The target is a UBP-type zinc finger domain-containing protein from Actinomycetes. Its sequence is: MAAAVSPNGSAPRCDHLDGLSPVPPRSDGCHSCQELGAGWVALLVCESCGWVACSDDSPNQHAKAHYEETDHPIARALEQGTRPRWCYVHRRPV

The site is a patch of loops, and the starting design placed against it is a helical minibinder of 85 residues: MLEEAKREFEELMKNYDRKYAKPFADVLLAILKKGIETLDFERMRRLLRRAVKNNPATSPEQMEFMEKAQRIFRRHMRRLKRENQ

Structure prediction before any mutation:
Amino acid sequence: MAAAVSPNGSAPRCDHLDGLSPVPPRSDGCHSCQELGAGWVALLVCESCGWVACSDDSPNQHAKAHYEETDHPIARALEQGTRPRWCYVHRRPV
Amino acid sequence: MLEEAKREFEELMKNYDRKYAKPFADVLLAILKKGIETLDFERMRRLLRRAVKNNPATSPEQMEFMEKAQRIFRRHMRRLKRENQ
Repeated sequence: MAAAVSPNGSAPRCDHLDGLSPVPPRSDGCHSCQELGAGWVALLVCESCGWVACSDDSPNQHAKAHYEETDHPIARALEQGTRPRWCYVHRRPV
Repeated sequence: MLEEAKREFEELMKNYDRKYAKPFADVLLAILKKGIETLDFERMRRLLRRAVKNNPATSPEQMEFMEKAQRIFRRHMRRLKRENQ
């Protein structure tokens, strides 16, 4: 089946959203930063497994590292709930 | 400008416990670096607000450090904005 075009724009549909089920955040902080005694700007939640990690605007970018280690492509902002989401494969909000 | 801000944060940190000072200074430097690259000042203000919210002070001394570090950050943001009109 051909995927539908996104209703909010002309960007192609992100098929990495397919099959995701709601996953609660596993923590309220970035564990990797806490082990280092480091700070963060914001937190992301992996939509595949719930891992919480510091955003790409943060010094250590642990959410990007999580993608690189797991191939889990979709993250959301912890404070904003389920939308908007970020796709690391497509490098855009989805 | 980033090197100057880094030196100012390092000088400020001499009067505070590095355990809390270094992490917050590094967060502010990361935001400043992004601001230099994008010149998106509204985003810089939003990221600063999030950083303060996400790194709450647990002592009066830490609060004082964070206030002084934010003054350094805002001075550099204003200079960046002025220079790029």

On the target, the site includes the stretch from Gly37 to Ala42, which holds the hydrophobic Trp40 and Val41, and a second stretch around Asp57 and Pro59. The binder's helix 2 rests on these loops through Pro23, Val27, Ala30 and Ile31. Helix 3 contributes Arg43, Leu47 and Asn54, and the following loop adds Asn55. Binding was never measured, and all structures and effects described here come from a structure prediction model.

What happens with A51V, in the binder's helix 3?

Result: The mutant ranks worse than the starting design. Binder Ala51 only grazes target Trp40 and Val41, and with valine the model finds no reliable binding arrangement. There may be too little room here for a branched side chain.

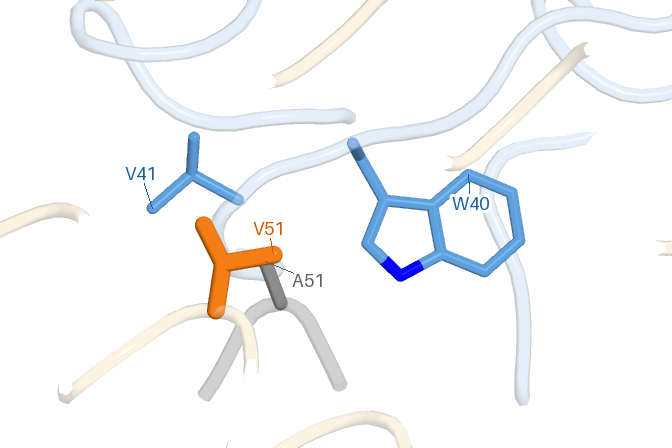
A51V beside target Trp40 and Val41, with the old side chain in gray, the new one in orange and target residues in blue. Here and below, any dashes link polar atoms that lie close in one sampled model; the text follows the consensus of the predictions, so the two can differ.

How does K34E, in helix 2, affect the design?

Result: Predicted binding is reduced. Binder Lys34 lies just within reach of target Asp57, while the glutamate mutant cannot be placed with confidence. Repulsion between the two acidic side chains is a plausible cause.

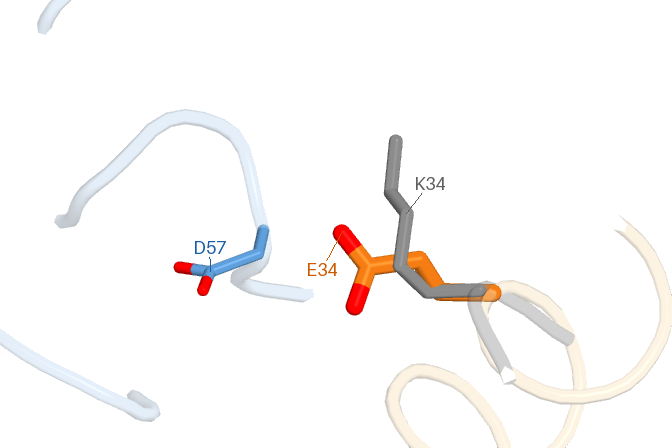
K34E shown with target Asp57.

What does A51H do?

Result: Computed binding goes down sharply. The light contact of binder Ala51 with target Trp40 and Val41 gives way to an uncertain complex. Histidine is larger than valine and costs more, which suggests that helix 3 needs a small residue here to sit close to the loop.

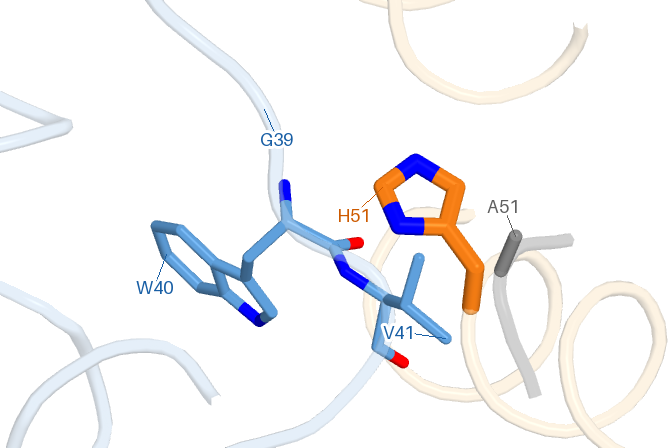
A51H laid onto the earlier design's pose, with target Gly39, Trp40 and Val41.

How does A30S, in helix 2, compare?

Result: Predicted binding is essentially unchanged, and the binder keeps Ala30. Like alanine, serine rests against target Pro59, and it adds a hydrogen bond to the backbone of target Asp57. That bond may only repay the cost of taking the hydroxyl out of water.

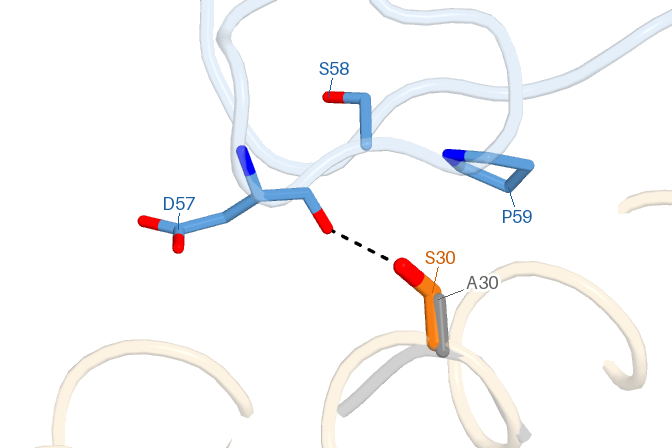
A30S with target Asp57, Ser58 and Pro59.

What follows from V27L, also in helix 2?

Result: The change is computed to be strongly unfavorable. Binder Val27 nestles among target Gly39, Trp40 and Pro59, but leucine yields no dependable pose. Both residues are hydrophobic, so the extra length and different shape are the likely problem.

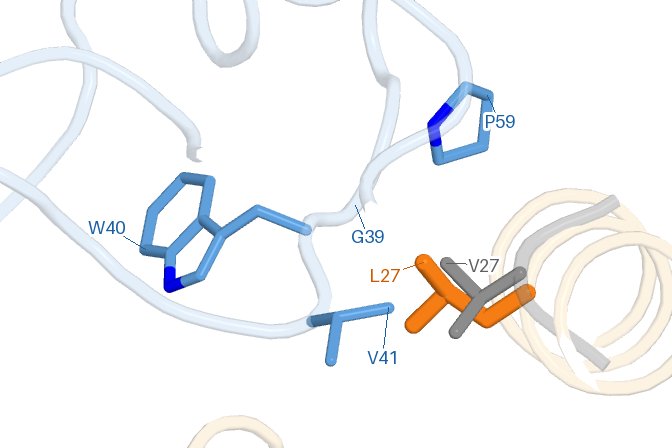
V27L with target Gly39, Trp40, Val41 and Pro59.

What is the effect of H76F, in helix 4?

Result: Predicted binding is improved, and this mutant becomes the best design so far. Neither histidine nor phenylalanine at binder position 76 keeps a steady contact with the target, so the contacts do not explain the gain. Better packing within the binder is one possibility. The next mutants all carry Phe76.

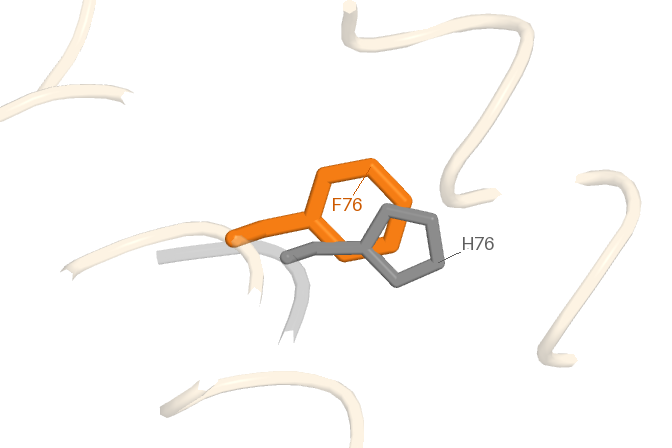
H76F, with no target residue close enough to be drawn.

How does the design respond to N55Y, in the loop after helix 3?

Result: It ranks far worse than the best design so far. Binder Asn55 forms a hydrogen bond to the backbone of target Trp40, and with tyrosine the placement becomes unreliable. A bulky ring probably cannot reproduce the close approach of a small amide.

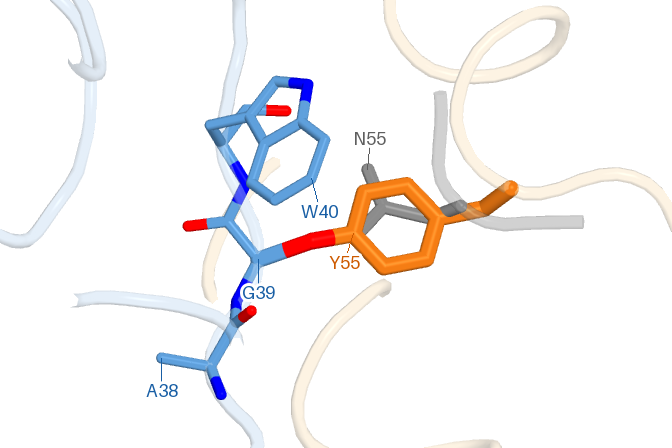
N55Y with target Ala38, Gly39 and Trp40.

What about N55F at the same position?

Result: The predicted effect is negative. Phenylalanine has no polar group to replace the hydrogen bond to target Trp40, and it makes no lasting target contact of its own. Both aromatic mutants point to the value of the asparagine's amide.

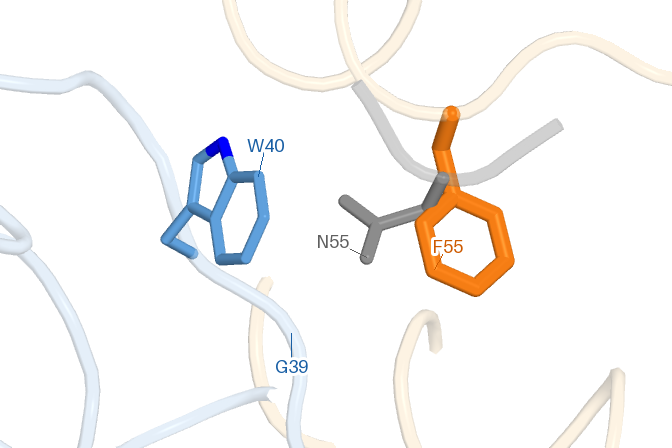
N55F with target Gly39 and Trp40.

What comes of L47M, in helix 3?

Result: Computed binding goes down. Methionine lies against target Val41 and Asp57 just as binder Leu47 does, so the contacts leave the loss unexplained. Its more flexible chain may be costlier to hold in place.

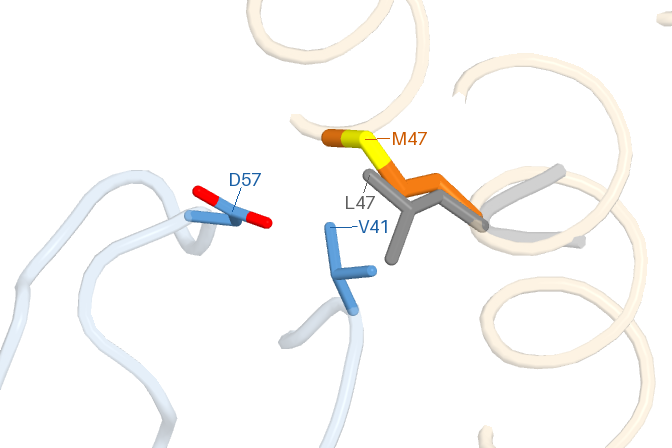
L47M with target Val41 and Asp57.

How does N54L, at the end of helix 3, fare?

Result: Predicted binding is greatly reduced. Binder Asn54 both leans on target Trp40 and forms a hydrogen bond to the backbone of target Val41, whereas the leucine mutant has no well-defined pose. Leucine is similar in size but nonpolar, which implicates the missing hydrogen bond.

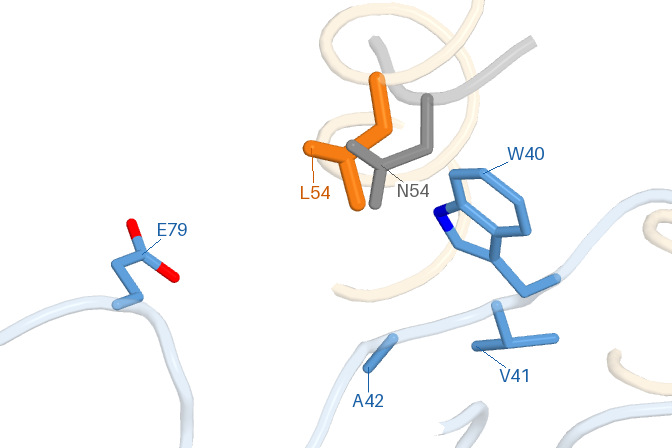
N54L with target Trp40, Val41, Ala42 and Glu79.

What does D26F do in helix 2?

Result: This mutant ranks worse. Binder Asp26 only brushes target Pro59, and phenylalanine does no more, so the contacts offer no clear reason. The change may simply leave a hydrophobic ring exposed where a charged residue was well solvated.

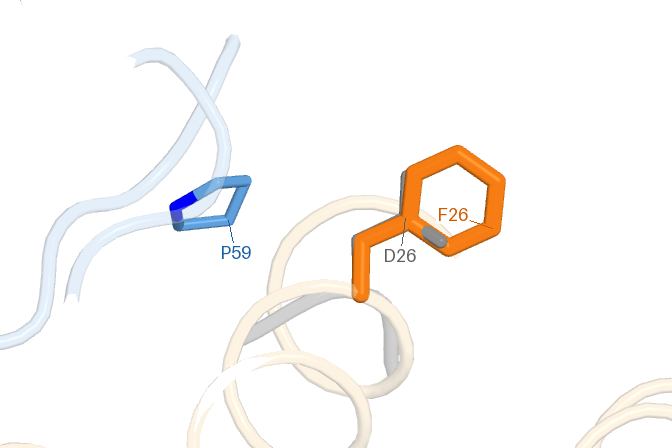
D26F with target Pro59.

What happens when K34E is made in the design carrying Phe76?

Result: The predicted effect is strongly negative. In this background binder Lys34 forms a salt bridge with target Asp57, and glutamate again leaves the complex uncertain. Turning an established ion pair into a repulsion could explain why the loss is larger than before.

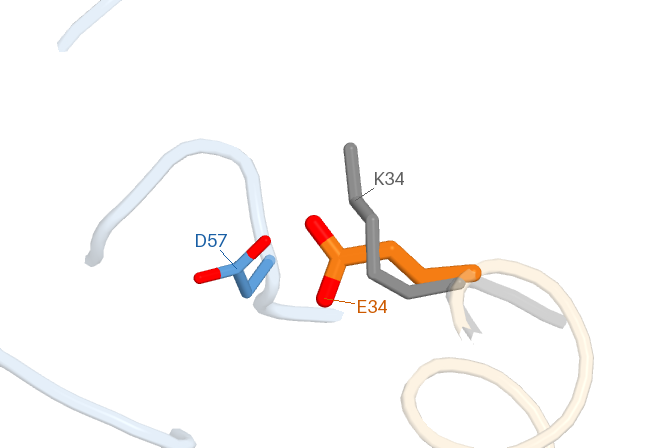
K34E laid onto the earlier design's pose, with target Asp57.

And K34D?

Result: The change is computed to be unfavorable. The salt bridge from binder Lys34 to target Asp57 is removed, and no trustworthy pose emerges. Aspartate is shorter than glutamate, so their shared negative charge is the likelier problem.

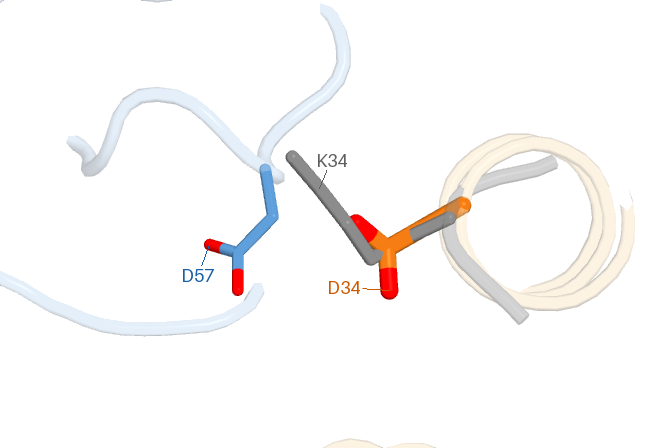
K34D with target Asp57.

What is the effect of R50A, in helix 3?

Result: The mutant ranks about the same, and the change is not kept. Binder Arg50 makes only glancing contact with target Val41, Ala42 and Gln80, and alanine retains just the touch on Val41. The long side chain seems to contribute little in this design.

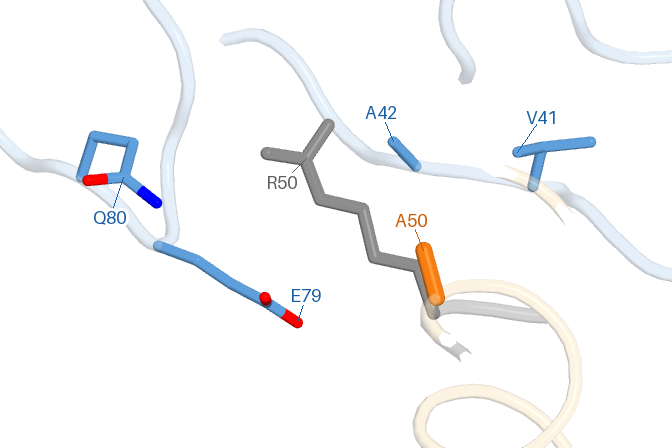
R50A with target Val41, Ala42, Glu79 and Gln80.

How does L47F compare with the best design so far?

Result: Predicted binding is reduced. Where binder Leu47 sits against target Val41 and Asp57, phenylalanine leaves the model unsure of the complex. The ring may be too bulky, and it offers the aspartate no good polar partner.

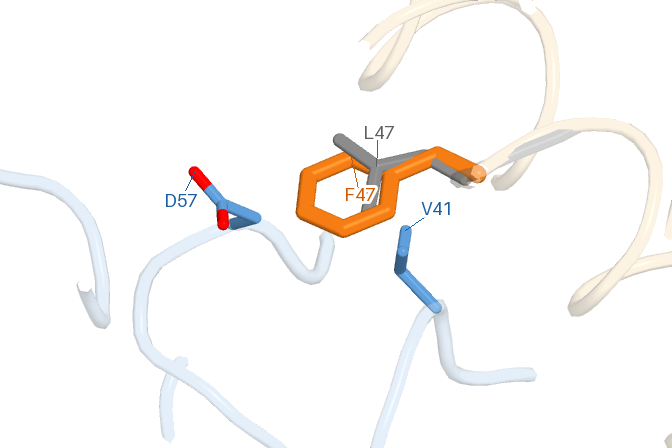
L47F with target Val41 and Asp57.

What follows from V27F?

Result: Computed binding goes down steeply. In the best design so far, binder Val27 fits against target Gly39, Trp40, Val41 and Pro59, and phenylalanine gives no reliable arrangement. Together with the leucine mutant, this suggests a recess too tight for residues larger than valine.

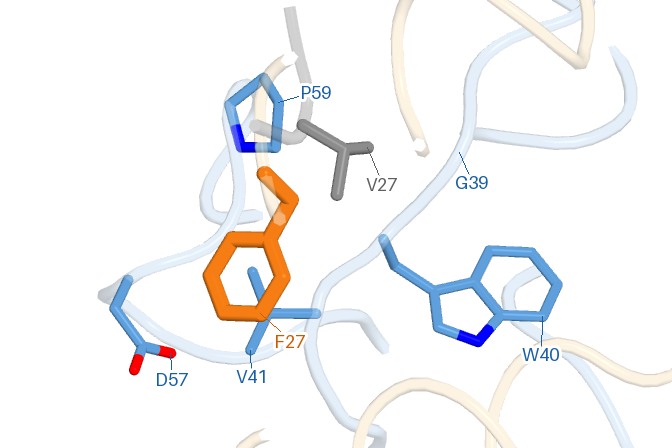
V27F with target Gly39, Trp40, Val41, Asp57 and Pro59.

How does L47V fare?

Result: It ranks worse. The contacts of binder Leu47 with target Val41 and Asp57 give way to an unsettled pose. Valine may be too short to reach them well, and its branching next to the backbone is less suited to a helix.

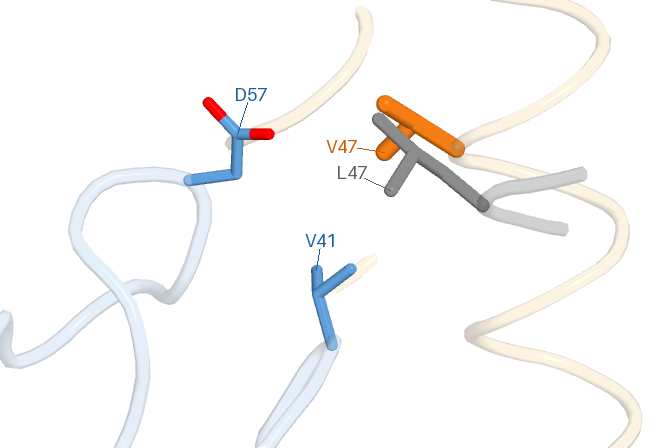
L47V with target Val41 and Asp57.

What does L47N do?

Result: Predicted binding is greatly improved, making this the best design so far. Binder Asn47 keeps leucine's contacts with target Val41 and Asp57 and adds a hydrogen bond to Asp57. Elsewhere, binder Arg50 now settles against target Val41, while binder Lys34 loses its salt bridge to target Asp57. Asparagine is close to leucine in size and, unlike methionine, phenylalanine or valine, can donate a side-chain hydrogen bond to the aspartate. That is the likely source of the gain, though the shifts around it may also matter.

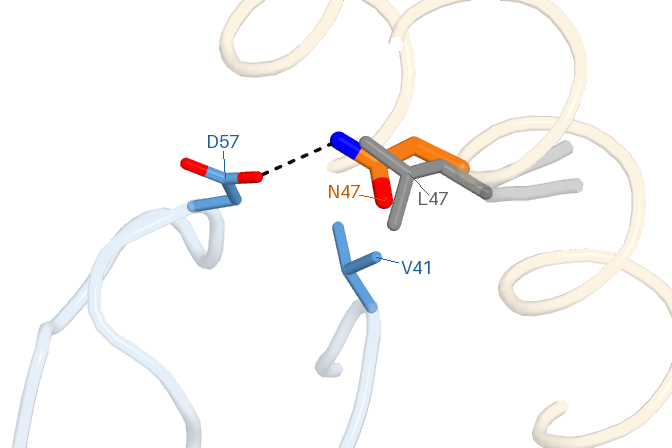
L47N with target Val41 and Asp57.

With Asn47 and Phe76 in place, what is the effect of R49E, in helix 3?

Result: The change is computed to be favorable and is kept. Neither arginine nor glutamate at binder position 49 touches the target consistently, so direct contacts do not account for this. An acidic residue might ease repulsion within an arginine-rich helix.

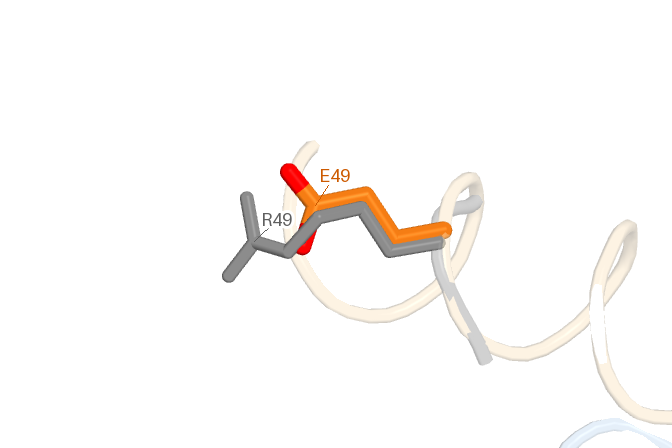
R49E, with no target residue near enough to be drawn.

The best design overall is L47N/R49E/H76F, which ranks far better than the start and has a confidently predicted interface. Its sequence is: MLEEAKREFEELMKNYDRKYAKPFADVLLAILKKGIETLDFERMRRNLERAVKNNPATSPEQMEFMEKAQRIFRRFMRRLKRENQ

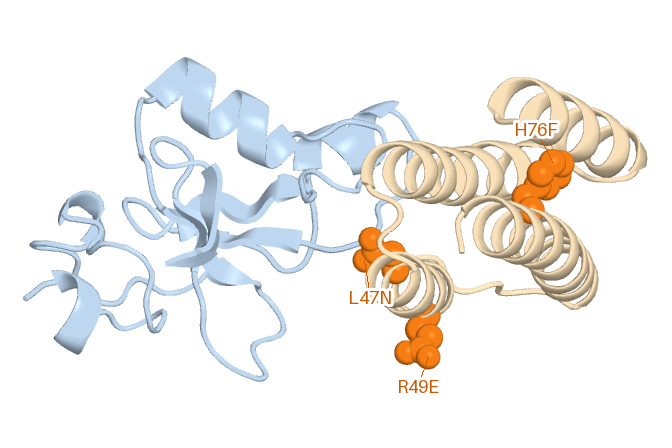
The whole final complex, with the target in pale blue, the binder in pale orange and the side chains changed by L47N/R49E/H76F as orange spheres.

Against this target, the predictions favor a compact hydrophobic patch bordered by short polar side chains. Binder Val27 centers the patch against target Gly39, Trp40, Val41 and Pro59. Around it, binder Pro23, Ala30 and Ile31 meet target Ala38, Pro59 and Val41, respectively, with serine tolerated at binder position 30. Asparagine is favored at binder positions 54 and 55, where it bonds to the backbone of target Val41 and Trp40, and at position 47, where it bonds to target Asp57.

In the final model, binder Arg43 and Lys53 also form salt bridges with target Asp57 and Glu79, and binder Arg50 rests on target Val41, although no mutant tests these particular contacts. Away from the interface, the predictions favor binder Phe76 and Glu49, for reasons that remain uncertain.

The predictions argue against enlarging binder Val27 or Ala51, putting hydrophobic residues in place of the asparagines at 47, 54 and 55, placing phenylalanine at 26, and bringing a negative charge to position 34, near the target's Asp57.